Engineer: The target is the AtsE protein from Caulobacterales: MIPDASTLVVVADGHRARLLEQPRLDGPLHDRPEWLAGLKPRHPHSSGAAPHEGDAHDRAEQAFVKDLAHKLEDVARVHSFDRLILVAPPRALGHLREALPKALADKVVGSDPHERVDATIMTLADVVRAVSHAAAA

The starting design is an 88-residue minibinder: SDNLTPAEKEILAPLRGRFQEAAVSALNIIDGAKNGVSKENFEKLERDMKELLEVFEKIKSHLLEYEHKNVEKIKKRYEELKKKYEAQ

Modelled complex:
């Protein structure tokens, strides 16, 4: 008998995020855009000519990821899930791991270090399946 | 879960958003009330619960089973806090 588990899938980059719910192992993914209501990207001003524009973009990405982590705390209060899977390019993934509170960080079972915010549900399902199976091995 | 028309999805999206916001707001108050709740916060909680249950009735056929169970848990926690509040 394979134990069942619910999974929250967090797909992000430094500017956008997407949440998908997987109520059963290897079951369908459900987009949950309403769970991120009010989350806004933090772009540096496009006309700004700050001497260290790269630093401004990095700070904006860190701030966005902190906002995302707070939204994930709200999600965890309303919805039950056993596992987290993180899908984000390496910099955003690193920021996200640093920003997650311990209770959520402890639920992370795996990650996929790629930018996939615009991916289809089918593609994300394949990614989640691969991450889930690697975690079980 | 994708047997909804585009028009049905458009109608449901704002209701799902209202559901989420009311649930988060209510649980913030309930979770913060371990040492009691102020009159102001209890009145806000009652408004949040009214909104949550009103929206839930409109969308419950489109919610997953665990979401139904979660609403029942929130209701039970609210009723427990209400009894304590009314007893003080």
């Amino acid at each position: 008998m394979i134990p069942d588990a619910s999974t929250l899938v967090v797909v992000a980059d430094g500017h956008r995020a997407r949440l998908l719910e997987q109520p059963r192992l290897d079951g369908p993914l459900h987009d949950r855009p309403e769970w991120l209501a009010g989350l806004k990207p933090r772009h540096p001003h496009s006309s700004g000519a700050a001497p260290h524009e790269g630093d401004a973009h990095d700070r904006a990405e860190q701030a966005f990821v902190k906002d995302l982590a707070h939204k994930l705390e709200d999600v965890a209060r309303v919805h039950s899930f056993d596992r987290l899977i993180l899908v984000a390019p390496p910099r955003a993934l690193g920021h996200l791991r640093e920003a997650l509170p311990k209770a959520l960080a402890d639920k992370v079972v795996g990650s996929d270090p790629h930018e996939r915010v615009d991916a289809t549900i089918m593609t994300l399902a394949d990614v989640v399946r691969a991450v889930s199976h690697a975690a079980a091995a | 879960s994708d047997n909804l028309t585009p028009a049905e999805k458009e109608i449901l999206a704002p209701l799902r958003g209202r559901f989420q916001e009311a649930a988060v707001s209510a649980l913030n108050i309930i979770d913060g009330a371990k040492n009691g709740v102020s009159k102001e916060n209890f009145e806000k909680l009652e408004r949040d619960m009214k909104e949550l249950l009103e929206v839930f009735e409109k969308i419950k056929s489109h919610l997953l089973e665990y979401e139904h169970k979660n609403v029942e848990k929130i209701k039970k926690r609210y009723e427990e806090l209400k009894k304590k509040y009314e007893a003080q």

Where do they meet?

Analyst: Mainly at the target's helical stretch from Asp74 to His79, and around its Glu21, Arg32 and Glu34. The binder's first helix supplies most contacts, and its third helix adds others. All structures and binding changes here are computed predictions, not measurements.

Engineer: R16I+Q20I would impair recognition of the target. True?

Analyst: True, predicted recognition is impaired. In the starting design, binder Arg16 forms a salt bridge with target Glu34, and Gln20 hydrogen-bonds to target His79. Isoleucine can do neither, which may be why this first-helix mutant has no reliable pose.

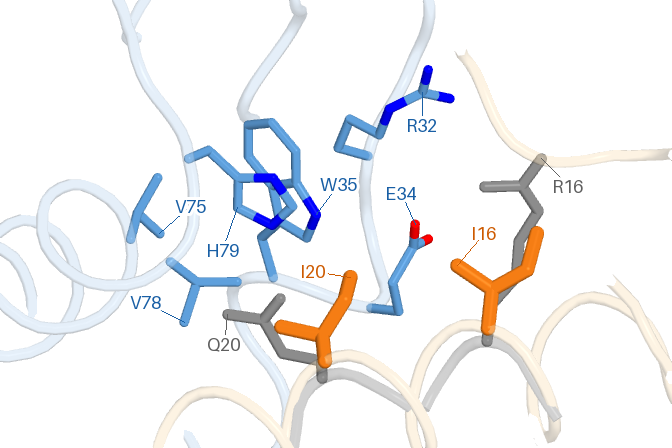
R16I+Q20I overlaid on the earlier pose, with old side chains gray, new ones orange and target residues, including Glu34 and His79, blue. These views use one predicted model apiece and draw its polar contacts as dashes; only those that persist from model to model count as bonds in the text.

Engineer: Explain what L64F+E67I does to binding.

Analyst: It impairs predicted binding. The binder's loop residue Leu64 only grazes the target around Pro23, as does third-helix Glu67 near His79. The mutant cannot be placed confidently, and such faint contacts don't explain why.

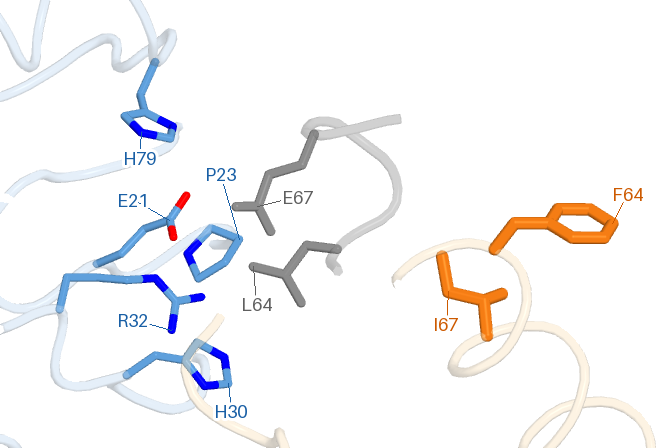
L64F+E67I overlaid on the earlier pose, near target Pro23, Arg32 and His79.

Engineer: Does N28E leave binding unchanged?

Analyst: No, modelled binding goes down. First-helix Asn28 hydrogen-bonds to target Arg77. Glutamate might seem a natural partner for arginine, but no dependable pose emerges, so a short, neutral amide may fit better.

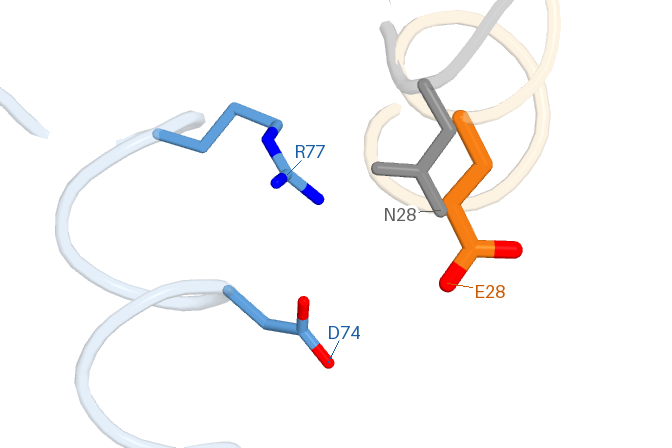
N28E beside target Asp74 and Arg77.

Engineer: Would R16Y+A23K disrupt binding?

Analyst: Yes, predicted binding is disrupted, and the pose is uncertain. Tyrosine cannot keep the salt bridge to target Glu34, and lysine puts a long, charged chain where first-helix Ala23 rests against target Val78. Either could be responsible.

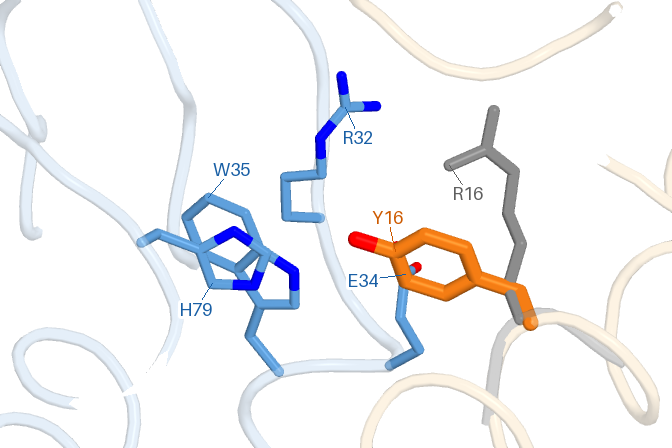
R16Y overlaid on the earlier pose, near target Arg32 and Glu34.

Engineer: A13S+Q20L would impair recognition. True?

Analyst: Not true; predicted recognition improves. First-helix Ala13 has no steady contact, whereas serine hydrogen-bonds to target Glu34. Leu20 trades the bond to target His79 for hydrophobic packing against Trp35, Val75 and Val78. Binder Phe19 takes over from Tyr66 in leaning on target His79, and binder Arg16 loses its salt bridge. Covering that greasy patch plausibly helps, though neither edit is isolated. Both carry forward in the best design so far.

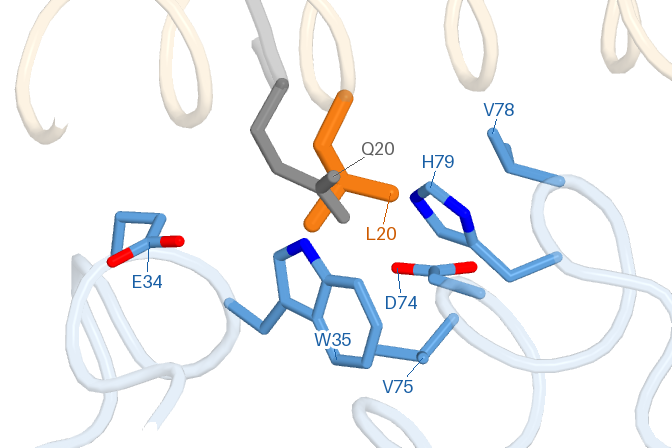
Q20L among target Trp35, Val75 and Val78.

Engineer: What does E67V do to binding?

Analyst: It weakens predicted binding. It removes a negative charge near target Glu21, but valine finds no steady partner. Binder Phe19, Leu64 and Tyr66 also lose contacts with target His79, Pro23 and Glu21, respectively, suggesting a shifted fit.

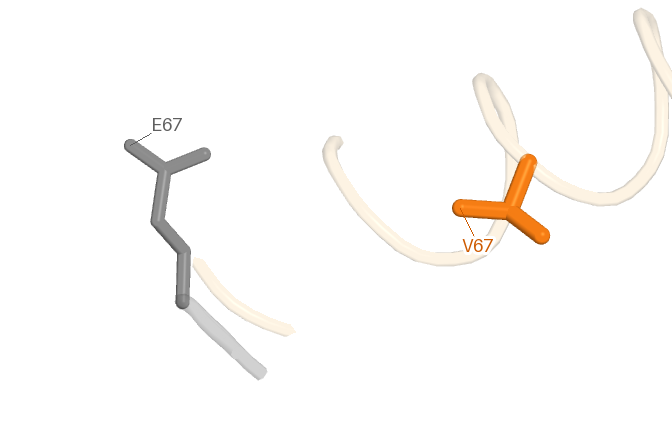
E67V, with the old binder overlaid on the new pose and no target residue close enough to draw.

Engineer: Does R16V+E67V leave binding unchanged?

Analyst: No, computed binding falls sharply, with no trustworthy pose. Even without its salt bridge, binder Arg16 lies against target Arg32 and Glu34. Valine probably cannot reach them, compounding the cost of E67V.

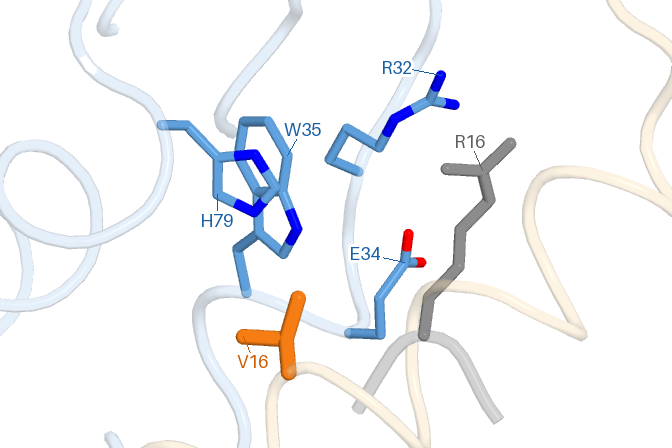
R16V overlaid on the earlier pose, near target Arg32 and Glu34.

Engineer: Would R16Y+N28D disrupt binding?

Analyst: Yes, severely in the prediction, and the pose is unresolved. A rigid ring replaces the flexible arginine lying along target Arg32 and Glu34, while an acid replaces the amide bonded to target Arg77. Their costs cannot be separated.

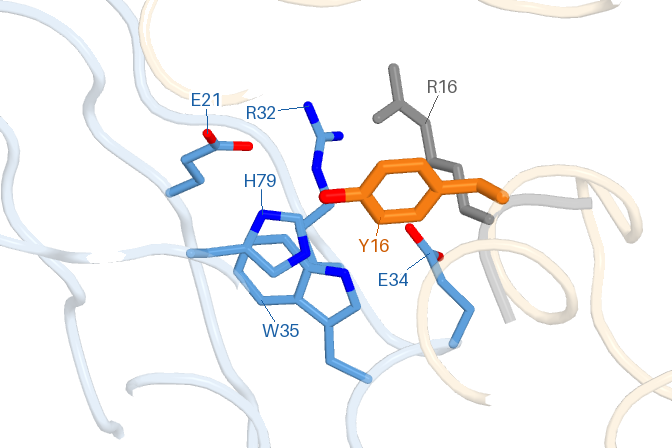
R16Y overlaid on the earlier pose, near target Arg32, Glu34 and Trp35.

Engineer: Y66F would impair recognition. True?

Analyst: Not true; predicted recognition improves greatly. Third-helix Tyr66 hydrogen-bonds to target Glu21 and touches Pro23. Without the hydroxyl, the ring settles against target His79 and Ser80. Binder Glu67 gains a hydrogen bond to target His79, and binder Asn70 gains one to the backbone of target Arg77. Releasing the Glu21 tether may let the helix seat better. This mutant becomes the best design so far.

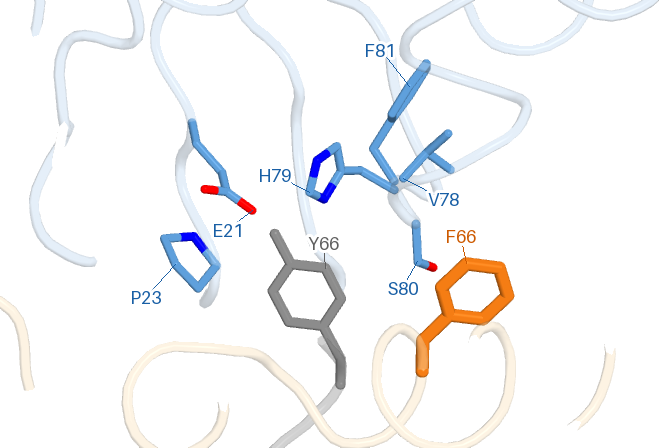
Y66F near target Glu21, His79 and Ser80.

Engineer: Explain what E67V does with Phe66 in the binder.

Analyst: It greatly impairs modelled binding. Glu67 now rests on target His79 and hydrogen-bonds to it. Valine's side chain cannot make that bond, which may explain the lack of a convincing pose.

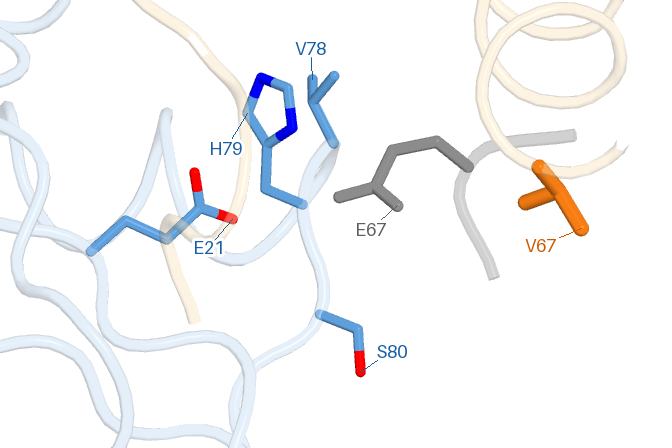
E67V overlaid on the earlier pose, near target Glu21 and His79.

Engineer: Does L20I leave binding unchanged?

Analyst: No, predicted binding drops steeply. Both side chains touch target Trp35, Val75 and Val78, so the contacts don't explain it. Isoleucine branches nearer the backbone, which may suit the helix or the patch less well.

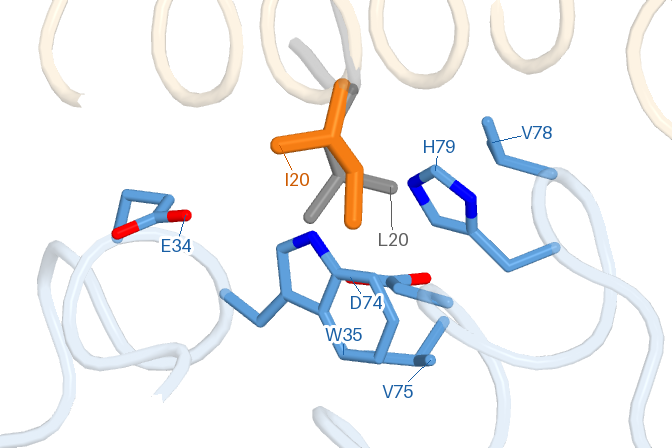
L20I among target Trp35, Val75 and Val78.

Engineer: Would E67H disrupt binding?

Analyst: Yes, a large loss is predicted. Histidine gives up glutamate's hold on target His79 and finds no lasting substitute. Binder Phe66 leaves target His79 and Ser80, and Asn70 loses its bond to target Arg77, as though the third helix loosens.

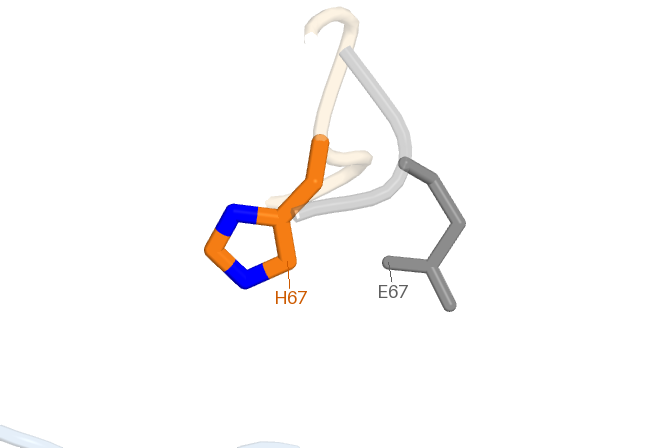
E67H, with the old binder overlaid on the new pose and no target residue close enough to draw.

Engineer: F19I would impair recognition. True?

Analyst: True, predicted recognition is much poorer, with no reliable pose. First-helix Phe19 covers target Val78 and His79. Isoleucine is also hydrophobic, but probably cannot span both as the broad ring does.

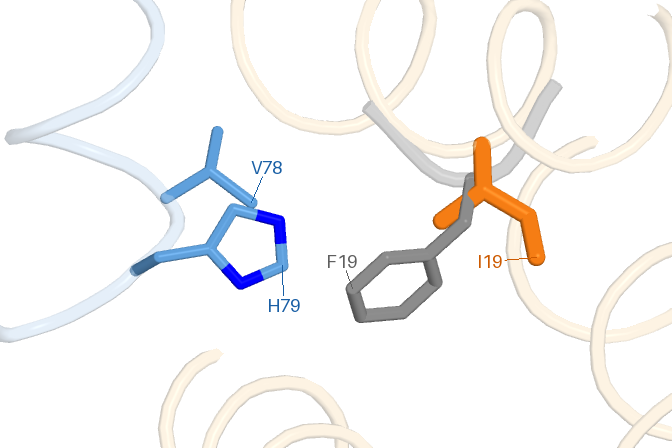
F19I beside target Val78 and His79.

Engineer: Explain what D2S does to binding.

Analyst: It leaves computed binding about the same. Asp2, in a binder loop, rests on target His30, while serine only brushes that residue and target Pro28. This contact seems to matter little, and the edit is not kept.

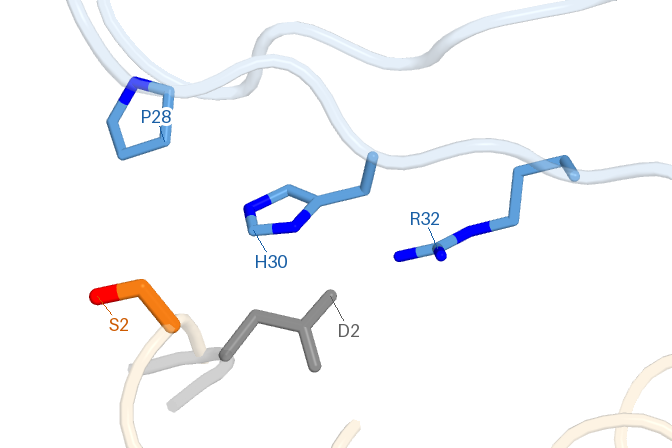
D2S near target Pro28 and His30.

Engineer: Does V24W leave binding unchanged?

Analyst: No, expected binding goes far down. First-helix Val24 sits against target Asp74. Tryptophan is probably too bulky for that space, and the mutant has no well-defined placement.

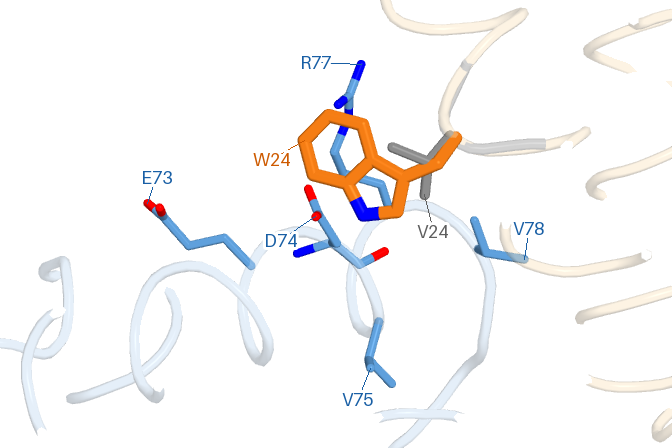
V24W overlaid on the earlier pose, near target Asp74, Arg77 and Val78.

Engineer: Would F66E+E67V disrupt binding?

Analyst: No, it enhances predicted binding. Glu66 gives up the ring's contacts with target His79 and Ser80, while Val67 nestles against His79 without glutamate's hydrogen bond. Binder Asn70 swaps its bond to the target's Arg77 backbone for one to Ser80. E67V alone does much worse on this same background, so its effect depends on position 66. Perhaps removing the ring gives valine room to settle. Both edits are kept.

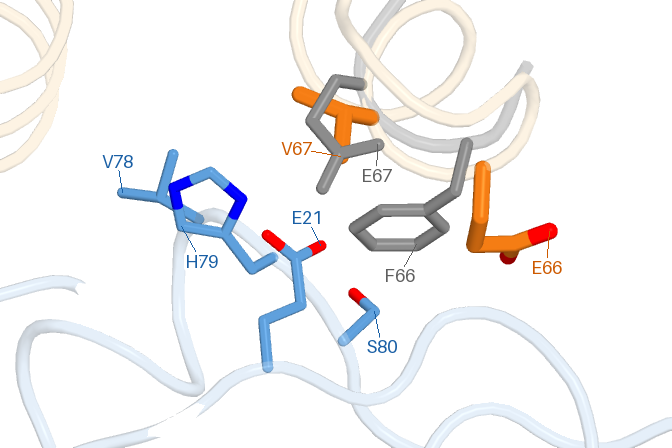
F66E+E67V near target His79 and Ser80.

Engineer: S13R+N70S would impair recognition. True?

Analyst: True, predicted recognition suffers badly. Binder Arg13 lies against target Pro33 and Glu34, losing serine's hydrogen bond without gaining a salt bridge. The shorter Ser70 still bonds to the target's Val78 backbone but misses Ser80. Either loss could matter.

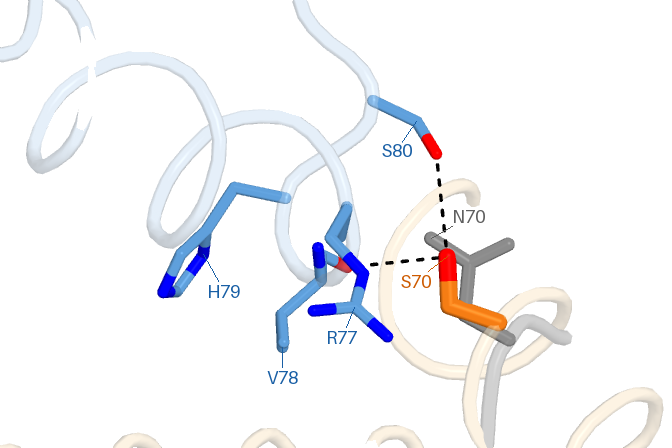
N70S near target Val78 and Ser80.

Engineer: Which design ranks best overall?

Analyst: The one carrying A13S+Q20L+Y66E+E67V relative to the start. Its modelled interface is confident, and its predicted binding is far better. Its sequence is: SDNLTPAEKEILSPLRGRFLEAAVSALNIIDGAKNGVSKENFEKLERDMKELLEVFEKIKSHLLEEVHKNVEKIKKRYEELKKKYEAQ

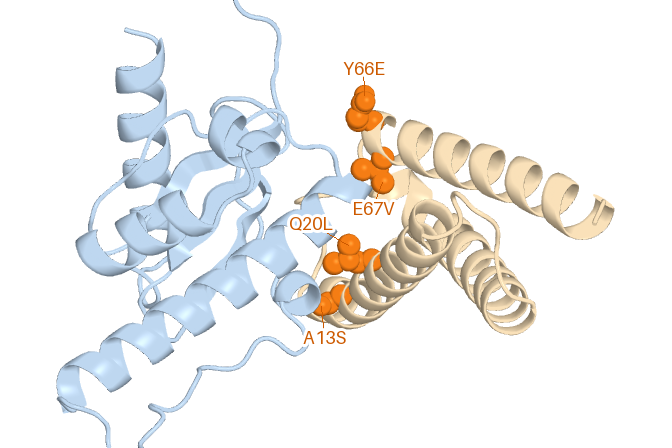
The whole final complex, with the target pale blue, the binder pale orange and side chains that differ from the start as orange spheres.

Engineer: What does this target want from a binder?

Analyst: The predictions favor a hydrophobic center on the first helix: leucine at 20 against target Trp35, Val75 and Val78, phenylalanine at 19 and alanine at 23 against Val78, and compact valine at 24 against Asp74.

Polar contacts flank that center. Binder Asn28 and Asp31 hold target Arg77 through a hydrogen bond and a salt bridge, with binder Leu27 packed alongside. At the other end, binder Ser13 bonds to target Glu34, and the long Arg16 lies along target Arg32 and Glu34, although neither position is edited alone. On the third helix, the predictions favor Asn70 reaching the target's Val78 backbone and Ser80, and Val67 against target His79 when paired with binder Glu66.

They disfavor isoleucine at 19 or 20, tryptophan at 24 and an acid at 28, despite the nearby arginine. They also disfavor replacing binder Glu67 while position 66 is aromatic, so those two positions are best chosen together.